# Redesigning a minibinder for an Actinomadura pyridoxamine 5'-phosphate oxidase family protein

The target is a pyridoxamine 5'-phosphate oxidase family protein from Actinomadura.

Target sequence: MTNIVKLTKRAETFVSDAQVGVLTTLRPDGTPHSVPVCFTYDSGAGLVRVLTRAASRKARNVIASPGGRATICQVTGPKFLSMEGTAEVSGERARVEEGARWYAKRYAYAPPSPPDRVVIEIAVDRVLDGIS

Starting minibinder: MSEPIEVTFKDGSVRELLKAHFKKIGKHKYVFFLFRDESGREYAIVNNIESDNVEDAVEAVKNAPYPLEFEADDDFDEPLFS

A model of the two together, with the target as the first chain:
Amino acid sequence: MTNIVKLTKRAETFVSDAQVGVLTTLRPDGTPHSVPVCFTYDSGAGLVRVLTRAASRKARNVIASPGGRATICQVTGPKFLSMEGTAEVSGERARVEEGARWYAKRYAYAPPSPPDRVVIEIAVDRVLDGIS
Amino acid sequence: MSEPIEVTFKDGSVRELLKAHFKKIGKHKYVFFLFRDESGREYAIVNNIESDNVEDAVEAVKNAPYPLEFEADDDFDEPLFS
């Protein structure tokens, strides 16, 4: 059996409502960088995905910190879901295109496809929510 | 020459509005503002908004007790929101 962290049913419903999330990564000097992003959550793989450009600060932060942590937080009024885990960047065509398929399902349109498009993948192993 | 748009926030700070960008994401509508404070620092505000009118959106964010504010860096102007 896999060790994928499982969201509660209420958290699954909350995250299914497509919204902007806040991605936090760490700069090389250890300070946090937080920006609004579109993101997806693949519950079967326990994976958060963020499509971006390779040159973006968020991608460079993850590349510079192998095995480092990142978080995604979705907030609506008093409710929130925070998902944390080990982050990795991939430019591999198959992984980027899978990220694009997840993006299109969640946001109902194709994501931008810049030539240096990469995917940030967060293997979620820690969840905090306030969805009651 | 046009005058800069200055906005007085609830905490009393006066900030210059540089850009406004509206985007529908799922069923939710957002405004992405870029502001400059009195020290010259640039930062973004992201707010859920029903209107696509800049004046309505400014009223909402200037009166918000805790707006979501972010550092303005090279990631703000290249979001994957389209």

Nobody measured binding here; every structure and every effect described below was computed by a structure prediction model.

## Trial 1: F32D/E71G/F81T/S82N

This trial combined F32D on strand 3, E71G on strand 5, F81T on helix 2 and S82N in the loop at the C-terminus. The variant was predicted to bind worse than the starting design, which remained the running best. In that design, binder F32 lay against the target's P36, and E71 formed a salt bridge with the target's R27, while F81 and S82 made only slight contact. The model could not place the variant reliably, so its new contacts cannot be read. A likely factor is that F32D put a charge beside a nonpolar proline while E71G removed one that had a partner.

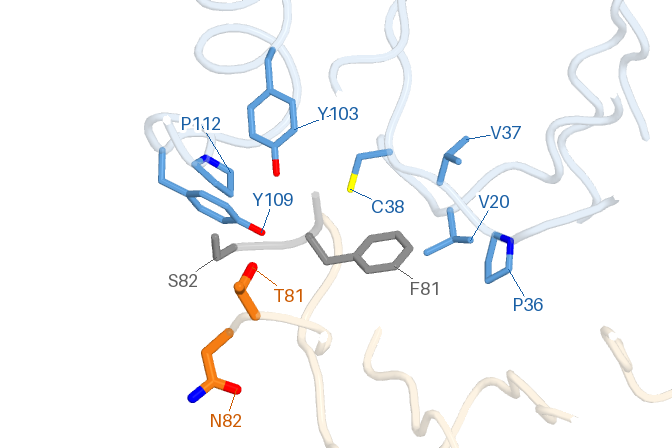
Close-up of F81T and S82N laid onto the earlier design's pose, with the old side chains gray, the new ones orange and target residues including P36, C38, Y103 and P112 blue. Dashes in these pictures mark polar contacts in a single prediction; some don't hold up in repeat predictions, and the text doesn't count them.

## Trial 2: H28Q/Y30G

Both substitutions, H28Q and Y30G, fell on strand 3. The modelled interface deteriorated, and the running best was kept. Binder H28 had hydrogen-bonded to the target's D17 and rested on D17 and Q19; Y30 had lain against V20 and hydrogen-bonded to its backbone. The variant had no dependable predicted placement. Glycine has no side chain with which to replace tyrosine's contacts, which probably contributed, though the trial does not separate the two changes.

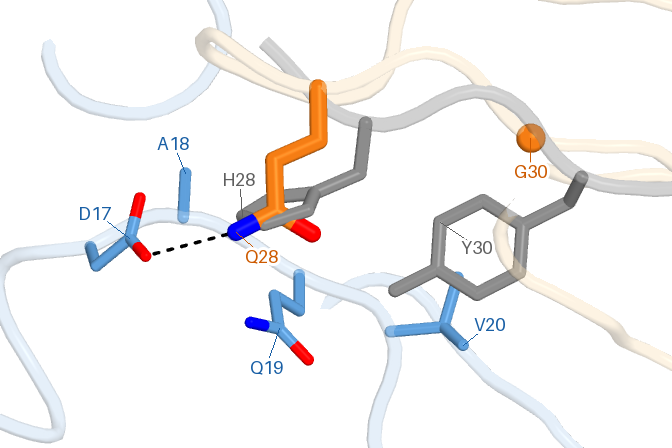
Close-up of H28Q and Y30G, with the target's D17, A18, Q19 and V20.

## Trial 3: E71D/L80H

Here E71D on strand 5 was paired with L80H on helix 2. The variant was predicted to bind about as well as the running best, so neither substitution was carried forward. Binder D71 kept the salt bridge to the target's R27 and also touched H33. At position 80, leucine had only brushed the target's C38, whereas histidine lay against P112. The even result is plausibly due to aspartate keeping glutamate's negative charge.

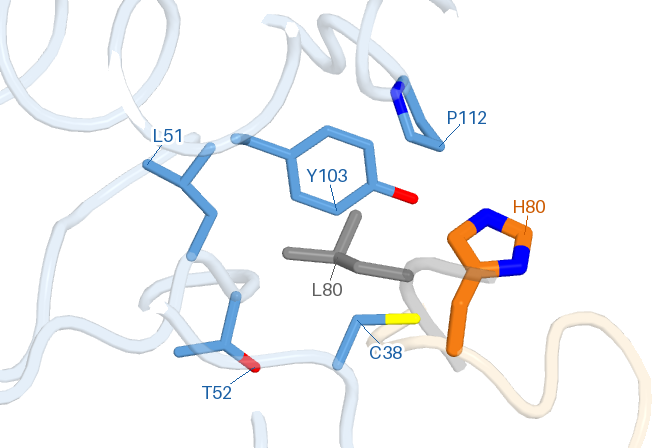
Close-up of L80H, with target residues including C38, Y103 and P112.

## Trial 4: K23E/K27N/V46A/E71R

Four substitutions were made: K23E on strand 2, K27N in the loop after it, V46A on strand 4 and E71R on strand 5. The result was a poorer predicted binder, and the running best did not change. Binder K23 had no lasting contact with the target and K27 only a slight one with D17, but V46 sat against P36 and E71 was bridged to R27. No trustworthy pose emerged for the variant. E71R probably hurt by setting one positive charge against another, although the other three changes cannot be excluded.

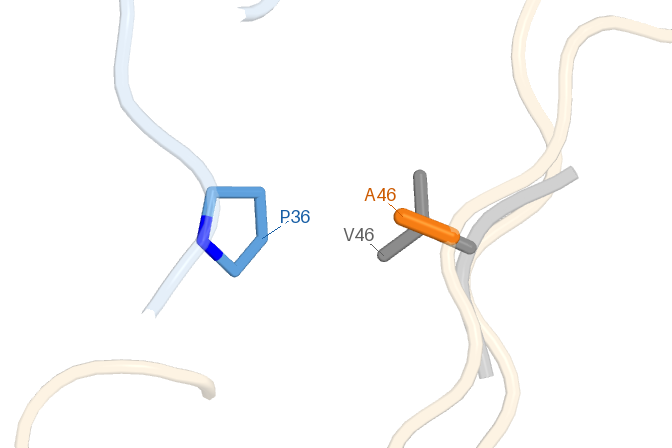
Close-up of V46A, with the target's P36.

## Trial 5: F70L/L80K

This trial joined F70L on strand 5 to L80K on helix 2. It came out roughly level with the running best, which was retained. Binder L70 touched the same four target residues as F70 had: V22, S34, V35 and P36. K80 gained a hydrogen bond from its backbone to Y103 and lay against Y109 and P112. The whole pose shifted, however, and binder D75 lost its contacts with S56 and R57. Leucine, like phenylalanine, is nonpolar, which may be why the contacts at position 70 survived.

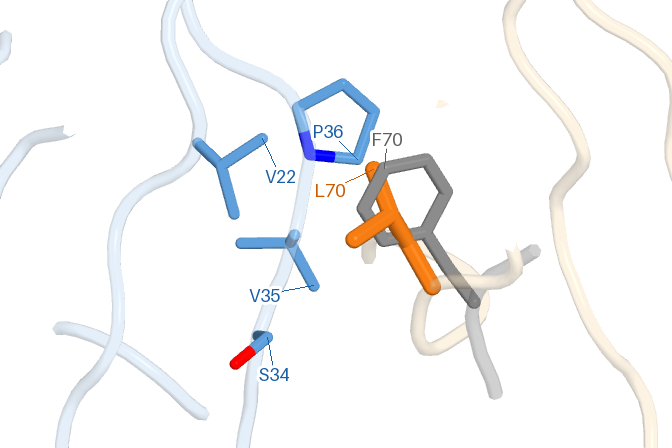
Close-up of F70L, with the target's V22, S34, V35 and P36.

## Trial 6: P79M/S82Q

The substitutions were P79M on helix 2 and S82Q in the C-terminal loop. The modelled interface improved greatly, and both changes were carried forward into a new running best. Binder P79 had made no lasting contact, but M79 lay against the target's P36. S82 had only skimmed Y103 and P112; the Q82 side chain hydrogen-bonded to the backbone of P36 and C38 and touched V37 and C38, while its own backbone bonded to Y103. The target's R27 exchanged its salt bridge with binder E71 for one with D73. Larger side chains at both positions probably helped by reaching more of the target, but the trial cannot divide the credit.

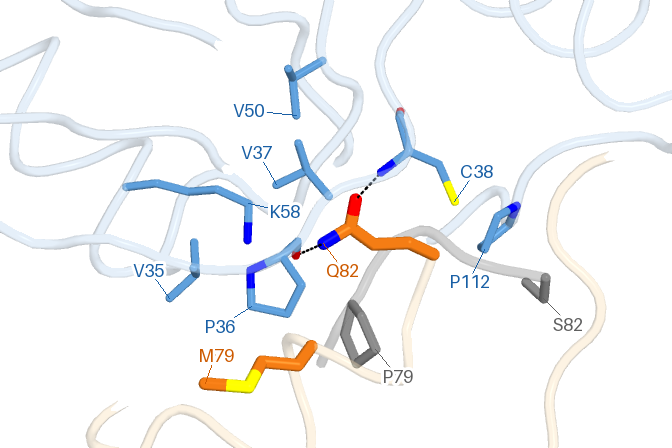
Close-up of P79M and S82Q, with the old binder laid onto the new pose and target residues including P36, V37, C38 and P112.

## Trial 7: I25M/K27L

I25M on strand 2 was tested with K27L in the adjoining loop. The variant was predicted to bind much worse, and the running best stood. Binder M25 still touched the target's V20, C38 and Y107 but no longer Q19. Position 27 had made only slight contact with D17, and leucine made none that lasted. Nearby, K24 lost its backbone hydrogen bond to Y109, and D73 its salt bridge with the target's R27. New contacts from D75 to K58 and from E78 to T52 and R53 did not compensate. One possible factor is the loss of a positive charge near acidic D17.

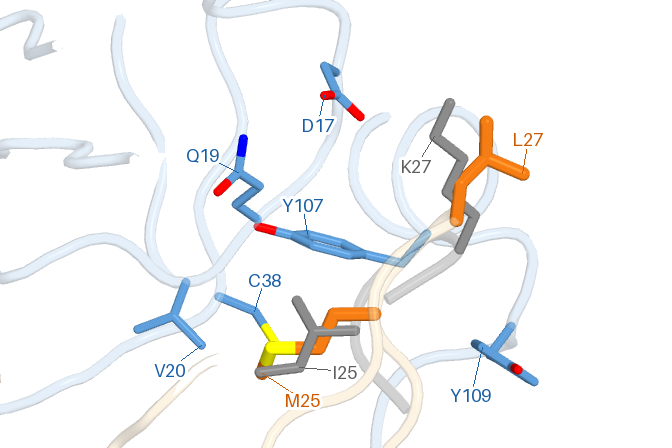
Close-up of I25M and K27L, with target residues including D17, Q19, C38 and Y107.

## Trial 8: Y66W/L68V

Y66W, in the loop before strand 5, was combined with L68V on that strand. This gave a poorer predicted binder, and the running best was unchanged. Binder Y66 had lain against the target's G77 and P78, but W66 kept no lasting contact. L68 had grazed V20, and V68 lost even that. F32 also came away from P36, while the target's R27 moved from D73 back to E71. Tryptophan's greater bulk may not have fitted where tyrosine had, but the pairing leaves this unproven.

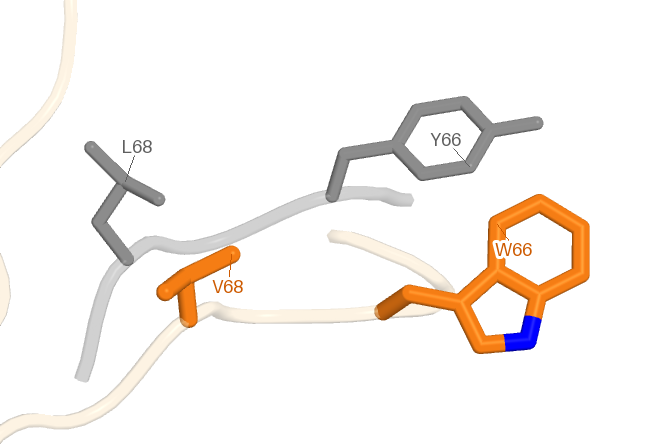
Close-up of Y66W and L68V, with the old binder laid onto the new pose; no target residue is close enough to be drawn.

## Trial 9: K24R/D56E/P67Q/F76V

This set comprised K24R on strand 2, D56E on helix 1, P67Q in the loop before strand 5 and F76V on helix 2. The result was a better predicted binder, and all four substitutions were carried forward. Binder R24 kept the backbone hydrogen bond to the target's Y109, and positions 56 and 67 had no lasting contact before or after. V76 gained contact with V35, where F76 had made none. Elsewhere, K27 formed a salt bridge with D17, V46 reached V20 and D73 hydrogen-bonded to H33, while F32 lost P36. The new charge pairing may have helped, but no single substitution can be credited.

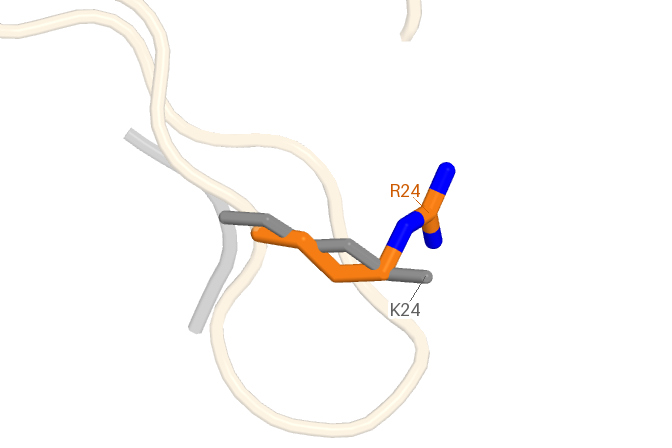
Close-up of K24R; no target residue is close enough to be drawn.

## Trial 10: F70M/D75N

F70M on strand 5 and D75N on helix 2 were tried together. The modelled interface deteriorated sharply, and the running best was kept. Binder F70 had covered the target's V22, S34, V35 and P36. D75 had formed a salt bridge with K58, hydrogen-bonded to the backbone of R57 and K58, and touched H33, V35 and S56. The variant's placement was too uncertain to interpret. Asparagine is neutral and cannot form that salt bridge, a likely part of the loss, though F70M was not tested separately.

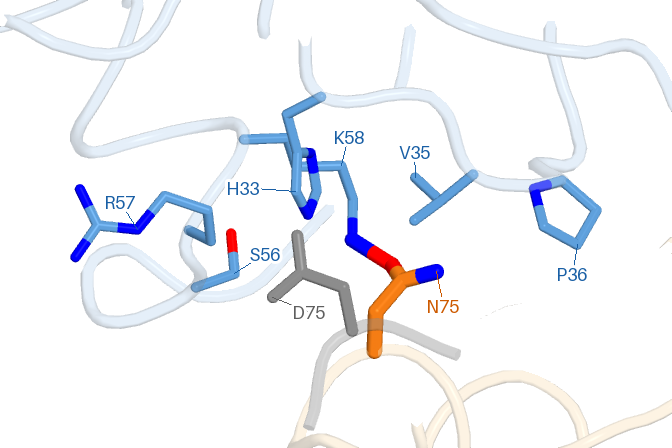
Close-up of D75N, with target residues including H33, S56, R57 and K58.

## Trial 11: K27F/Q82M

The substitutions were K27F, in the loop between strands 2 and 3, and Q82M, in the C-terminal loop. The variant was predicted to bind worse, so neither was kept. Binder K27 had held a salt bridge with the target's D17; F27 made no lasting contact. Q82, which by now touched only P112, lost that contact as methionine. D75 also came away from the side of K58. Phenylalanine has no charge to offer D17, which probably accounts for some of the decline.

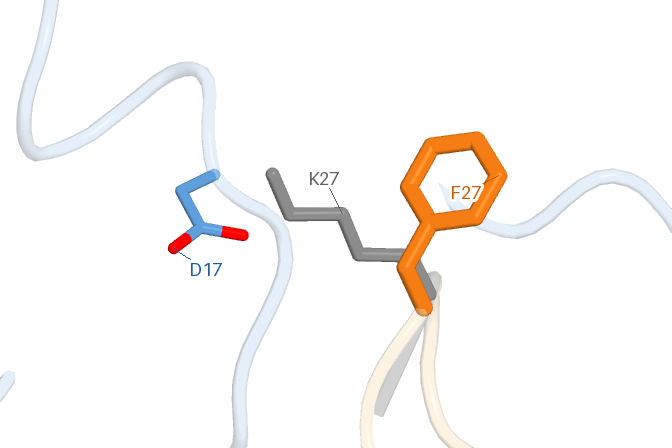
Close-up of K27F, with the target's D17.

## Trial 12: R24F/L68I

R24F on strand 2 was paired with L68I on strand 5. The modelled interface deteriorated, and the running best stayed in place. Binder F24 kept the backbone hydrogen bond to the target's Y109, so that contact does not explain the result. L68 had rested on V22, but I68 did not. The salt bridge from K27 to D17 disappeared, as did the contacts of Y66 with G77 and P78. Exchanging a charged residue for an aromatic one may have disturbed the surroundings, but the contacts do not show how.

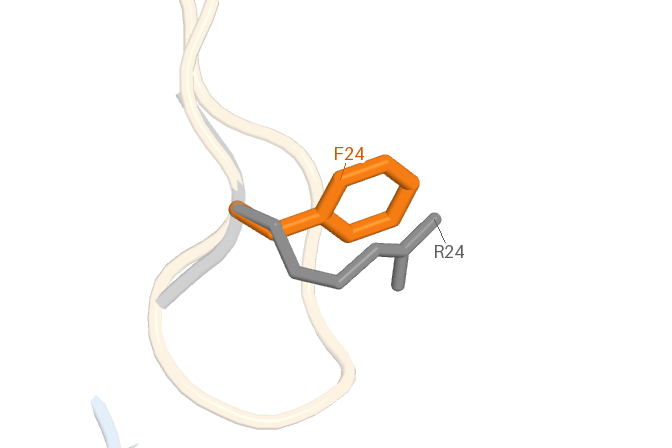
Close-up of R24F; no target residue is close enough to be drawn.

## Trial 13: K27R/H28P/L68Y/E78Q

Four positions changed: K27R in the loop after strand 2, H28P on strand 3, L68Y on strand 5 and E78Q on helix 2. The variant was predicted to bind far worse, and the running best did not change. Binder R27 kept the salt bridge to the target's D17 and added a backbone hydrogen bond with A18. P28, however, kept only its contact with Q19, and Y68 lost V22. E78 had hydrogen-bonded to T52 and bridged to K58, whereas Q78 merely skimmed R53. The backbone bond from R24 to Y109 also vanished. Losing the polar histidine and the charged glutamate probably outweighed the gain at position 27.

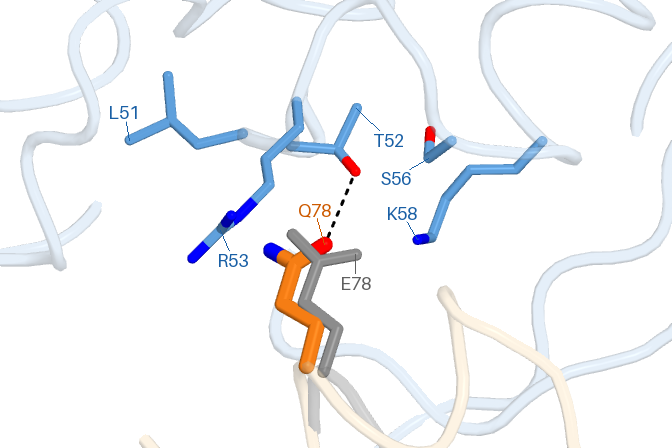
Close-up of E78Q, with target residues including T52, R53 and K58.

## Trial 14: R24K/N48Q/V76F/M79V

This trial brought together R24K on strand 2, N48Q on strand 4, and V76F and M79V on helix 2. It gave a poorer predicted binder, and none of the four was carried forward. Binder K24 retained only slight contact with the target's Y109. Q48 gained a hydrogen bond to Q19, and F76 touched P36 instead of V35. V79 kept P36 but lost V37 and C38, as might be expected of a shorter side chain. The salt bridge from K27 to D17 and the contact between V46 and V20 were also lost.

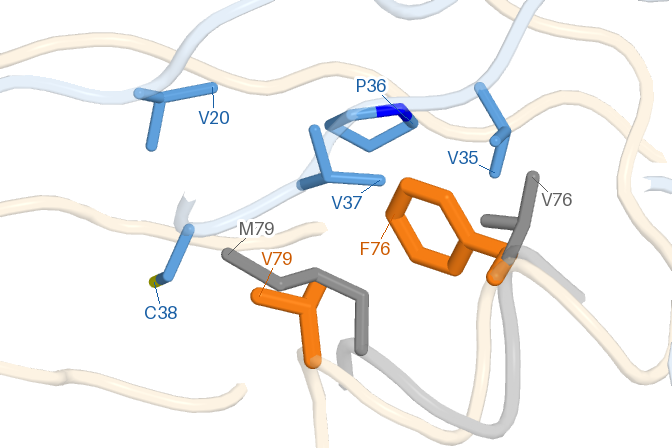
Close-up of V76F and M79V, with target residues including V35, P36, V37 and C38.

## Trial 15: R24Y/L68M/F70Q/Q82N

The changes were R24Y on strand 2, L68M and F70Q on strand 5, and Q82N in the C-terminal loop. The variant was a much poorer predicted binder, leaving the running best intact. Binder R24 had a backbone hydrogen bond to the target's Y109, L68 touched V22, F70 covered V22, S34, V35 and P36, and Q82 touched P112. The model found no reliable arrangement for the variant. F70Q put a polar side chain among mostly nonpolar neighbors, a plausible contributor that the trial does not isolate.

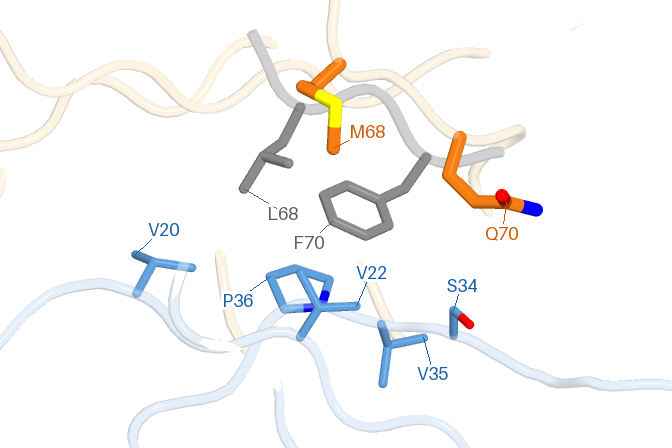
Close-up of L68M and F70Q laid onto the earlier design's pose, with target residues including V22, S34, V35 and P36.

## Trial 16: D77R/M79L

Both substitutions, D77R and M79L, were on helix 2. Predicted binding was essentially unchanged, and the running best was retained without them. Binder position 77 had no lasting contact as either aspartate or arginine. L79 kept M79's contact with the target's P36 but gave up those with V37 and C38. Leucine is nonpolar, as methionine is, which may explain why the exchange was tolerated.

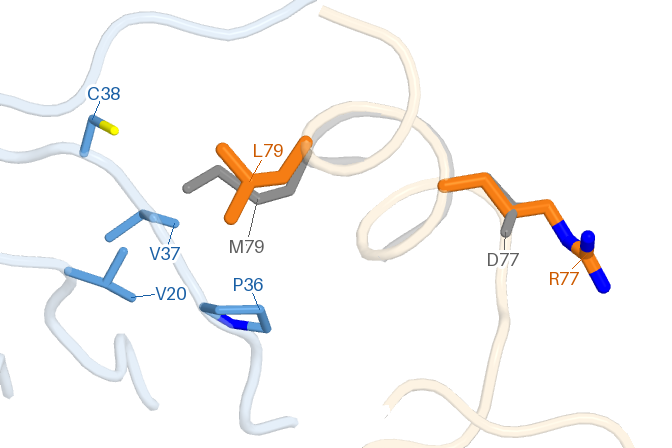
Close-up of D77R and M79L, with target residues including P36, V37 and C38.

## Trial 17: S39D/D77Y

S39D, in the loop after strand 3, was joined with D77Y on helix 2. The modelled interface improved, and both substitutions were carried forward into a new running best. Neither binder position had a lasting contact with the target before or after, and no other contact was seen to change. The contacts therefore do not explain the gain, nor can it be assigned to one substitution.

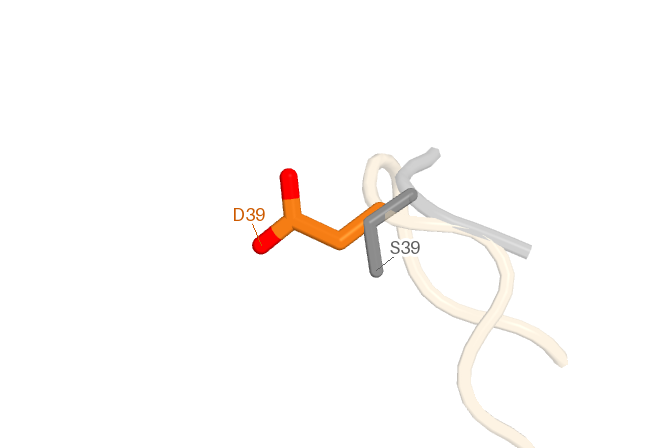
Close-up of S39D; no target residue is close enough to be drawn.

## Trial 18: F32Y/V46I/N48T/F70W

F32Y on strand 3, V46I and N48T on strand 4, and F70W on strand 5 were introduced together. The variant was predicted to bind far worse, and the running best was kept. Binder W70 touched the same target residues as F70: V22, S34, V35 and P36. Y32 grazed V20 just as F32 had, I46 kept P36 but lost V20, and T48 lost a slight contact with Q19. I25 also separated from V20 and C38, and H28 lost a hydrogen bond to Q19. Tryptophan's extra size may have pushed neighboring contacts apart, though this is only one possibility.

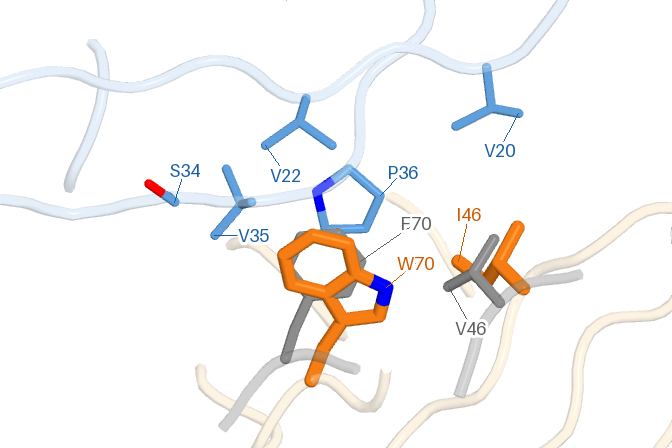
Close-up of V46I and F70W, with target residues including V20, V22, V35 and P36.

## Trial 19: K10A/N48Q

K10A, in a loop, was combined with N48Q on strand 4. The variant was predicted to bind about as well as the running best, which was not replaced. Binder position 10 had no lasting contact in either form. Q48 gained a hydrogen bond to the target's Q19, but H28 and Y30 lost theirs to the same residue, and V46 lost V20. L68 gained contact with V75. The new polar contact was probably offset by those that disappeared.

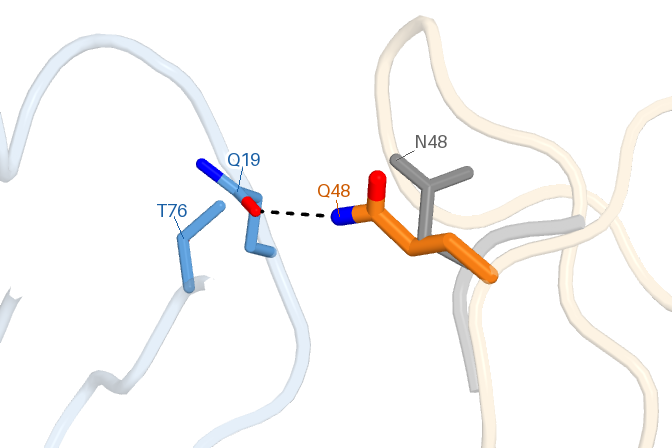
Close-up of N48Q, with the target's Q19 and T76.

## The best design

The overall best was the variant from trial 17. It carries P79M/S82Q, K24R/D56E/P67Q/F76V and S39D/D77Y, and it is a far better predicted binder than the starting design.

Final sequence: MSEPIEVTFKDGSVRELLKAHFKRIGKHKYVFFLFRDEDGREYAIVNNIESDNVEEAVEAVKNAPYQLEFEADDDVYEMLFQ

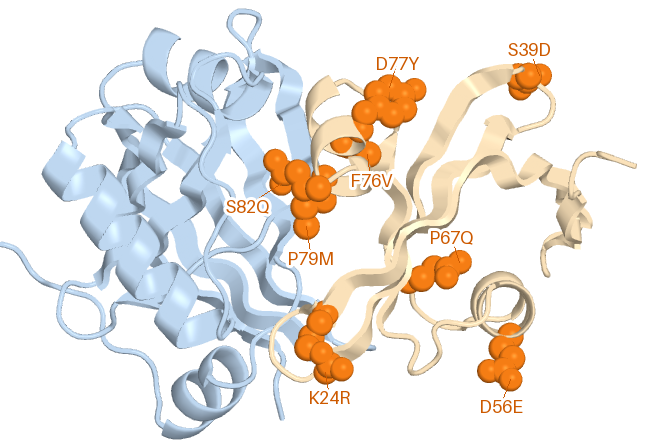
The whole final complex, with the target pale blue, the binder pale orange and the side chains that differ from the start shown as orange spheres.

## What this target wants from a binder

The predictions favor a nonpolar side chain at binder position 70, facing the target's V22, S34, V35 and P36. Phenylalanine is the safest choice. Leucine held the same contacts in a neutral trial; tryptophan also held them, but in a much worse combination. Methionine and glutamine appeared only in combinations that fared much worse. Around this site, valine at 46 and 76 and methionine at 79 add nonpolar contacts, and leucine at 79 looks tolerable.

On helix 2, the predictions favor an acid at position 75, which meets K58 and the backbone beside it, and another at 78, which pairs with R53 in the final model. The neutral replacements tested at both sites came in much poorer predicted binders, always with other changes. At position 71, aspartate could stand in for glutamate in the starting design, while glycine and arginine appeared in worse variants.

Near D17, Q19 and V20, the favored set is I25, K27, H28 and Y30. Position 27 seems to want a positive charge, since its uncharged replacements all came in worse variants. Charge alone is not enough, however: arginine kept the salt bridge in a combination that did much worse. At the edges, Y66 suits G77 and P78, L68 suits V22, and Q82 reaches P112. Replacements at these three positions appeared only in worse combinations, apart from the serine that Q82 itself replaced.

Position 24 meets Y109 through its backbone, so its side chain matters less directly, though arginine is the version in the best design. What the predictions advise against is placing charged or polar groups against the nonpolar patch around P36, removing the acids that face the target's basic residues, and changing several contact residues at once. Most of these lessons come from combined substitutions and remain provisional until each change is tested alone.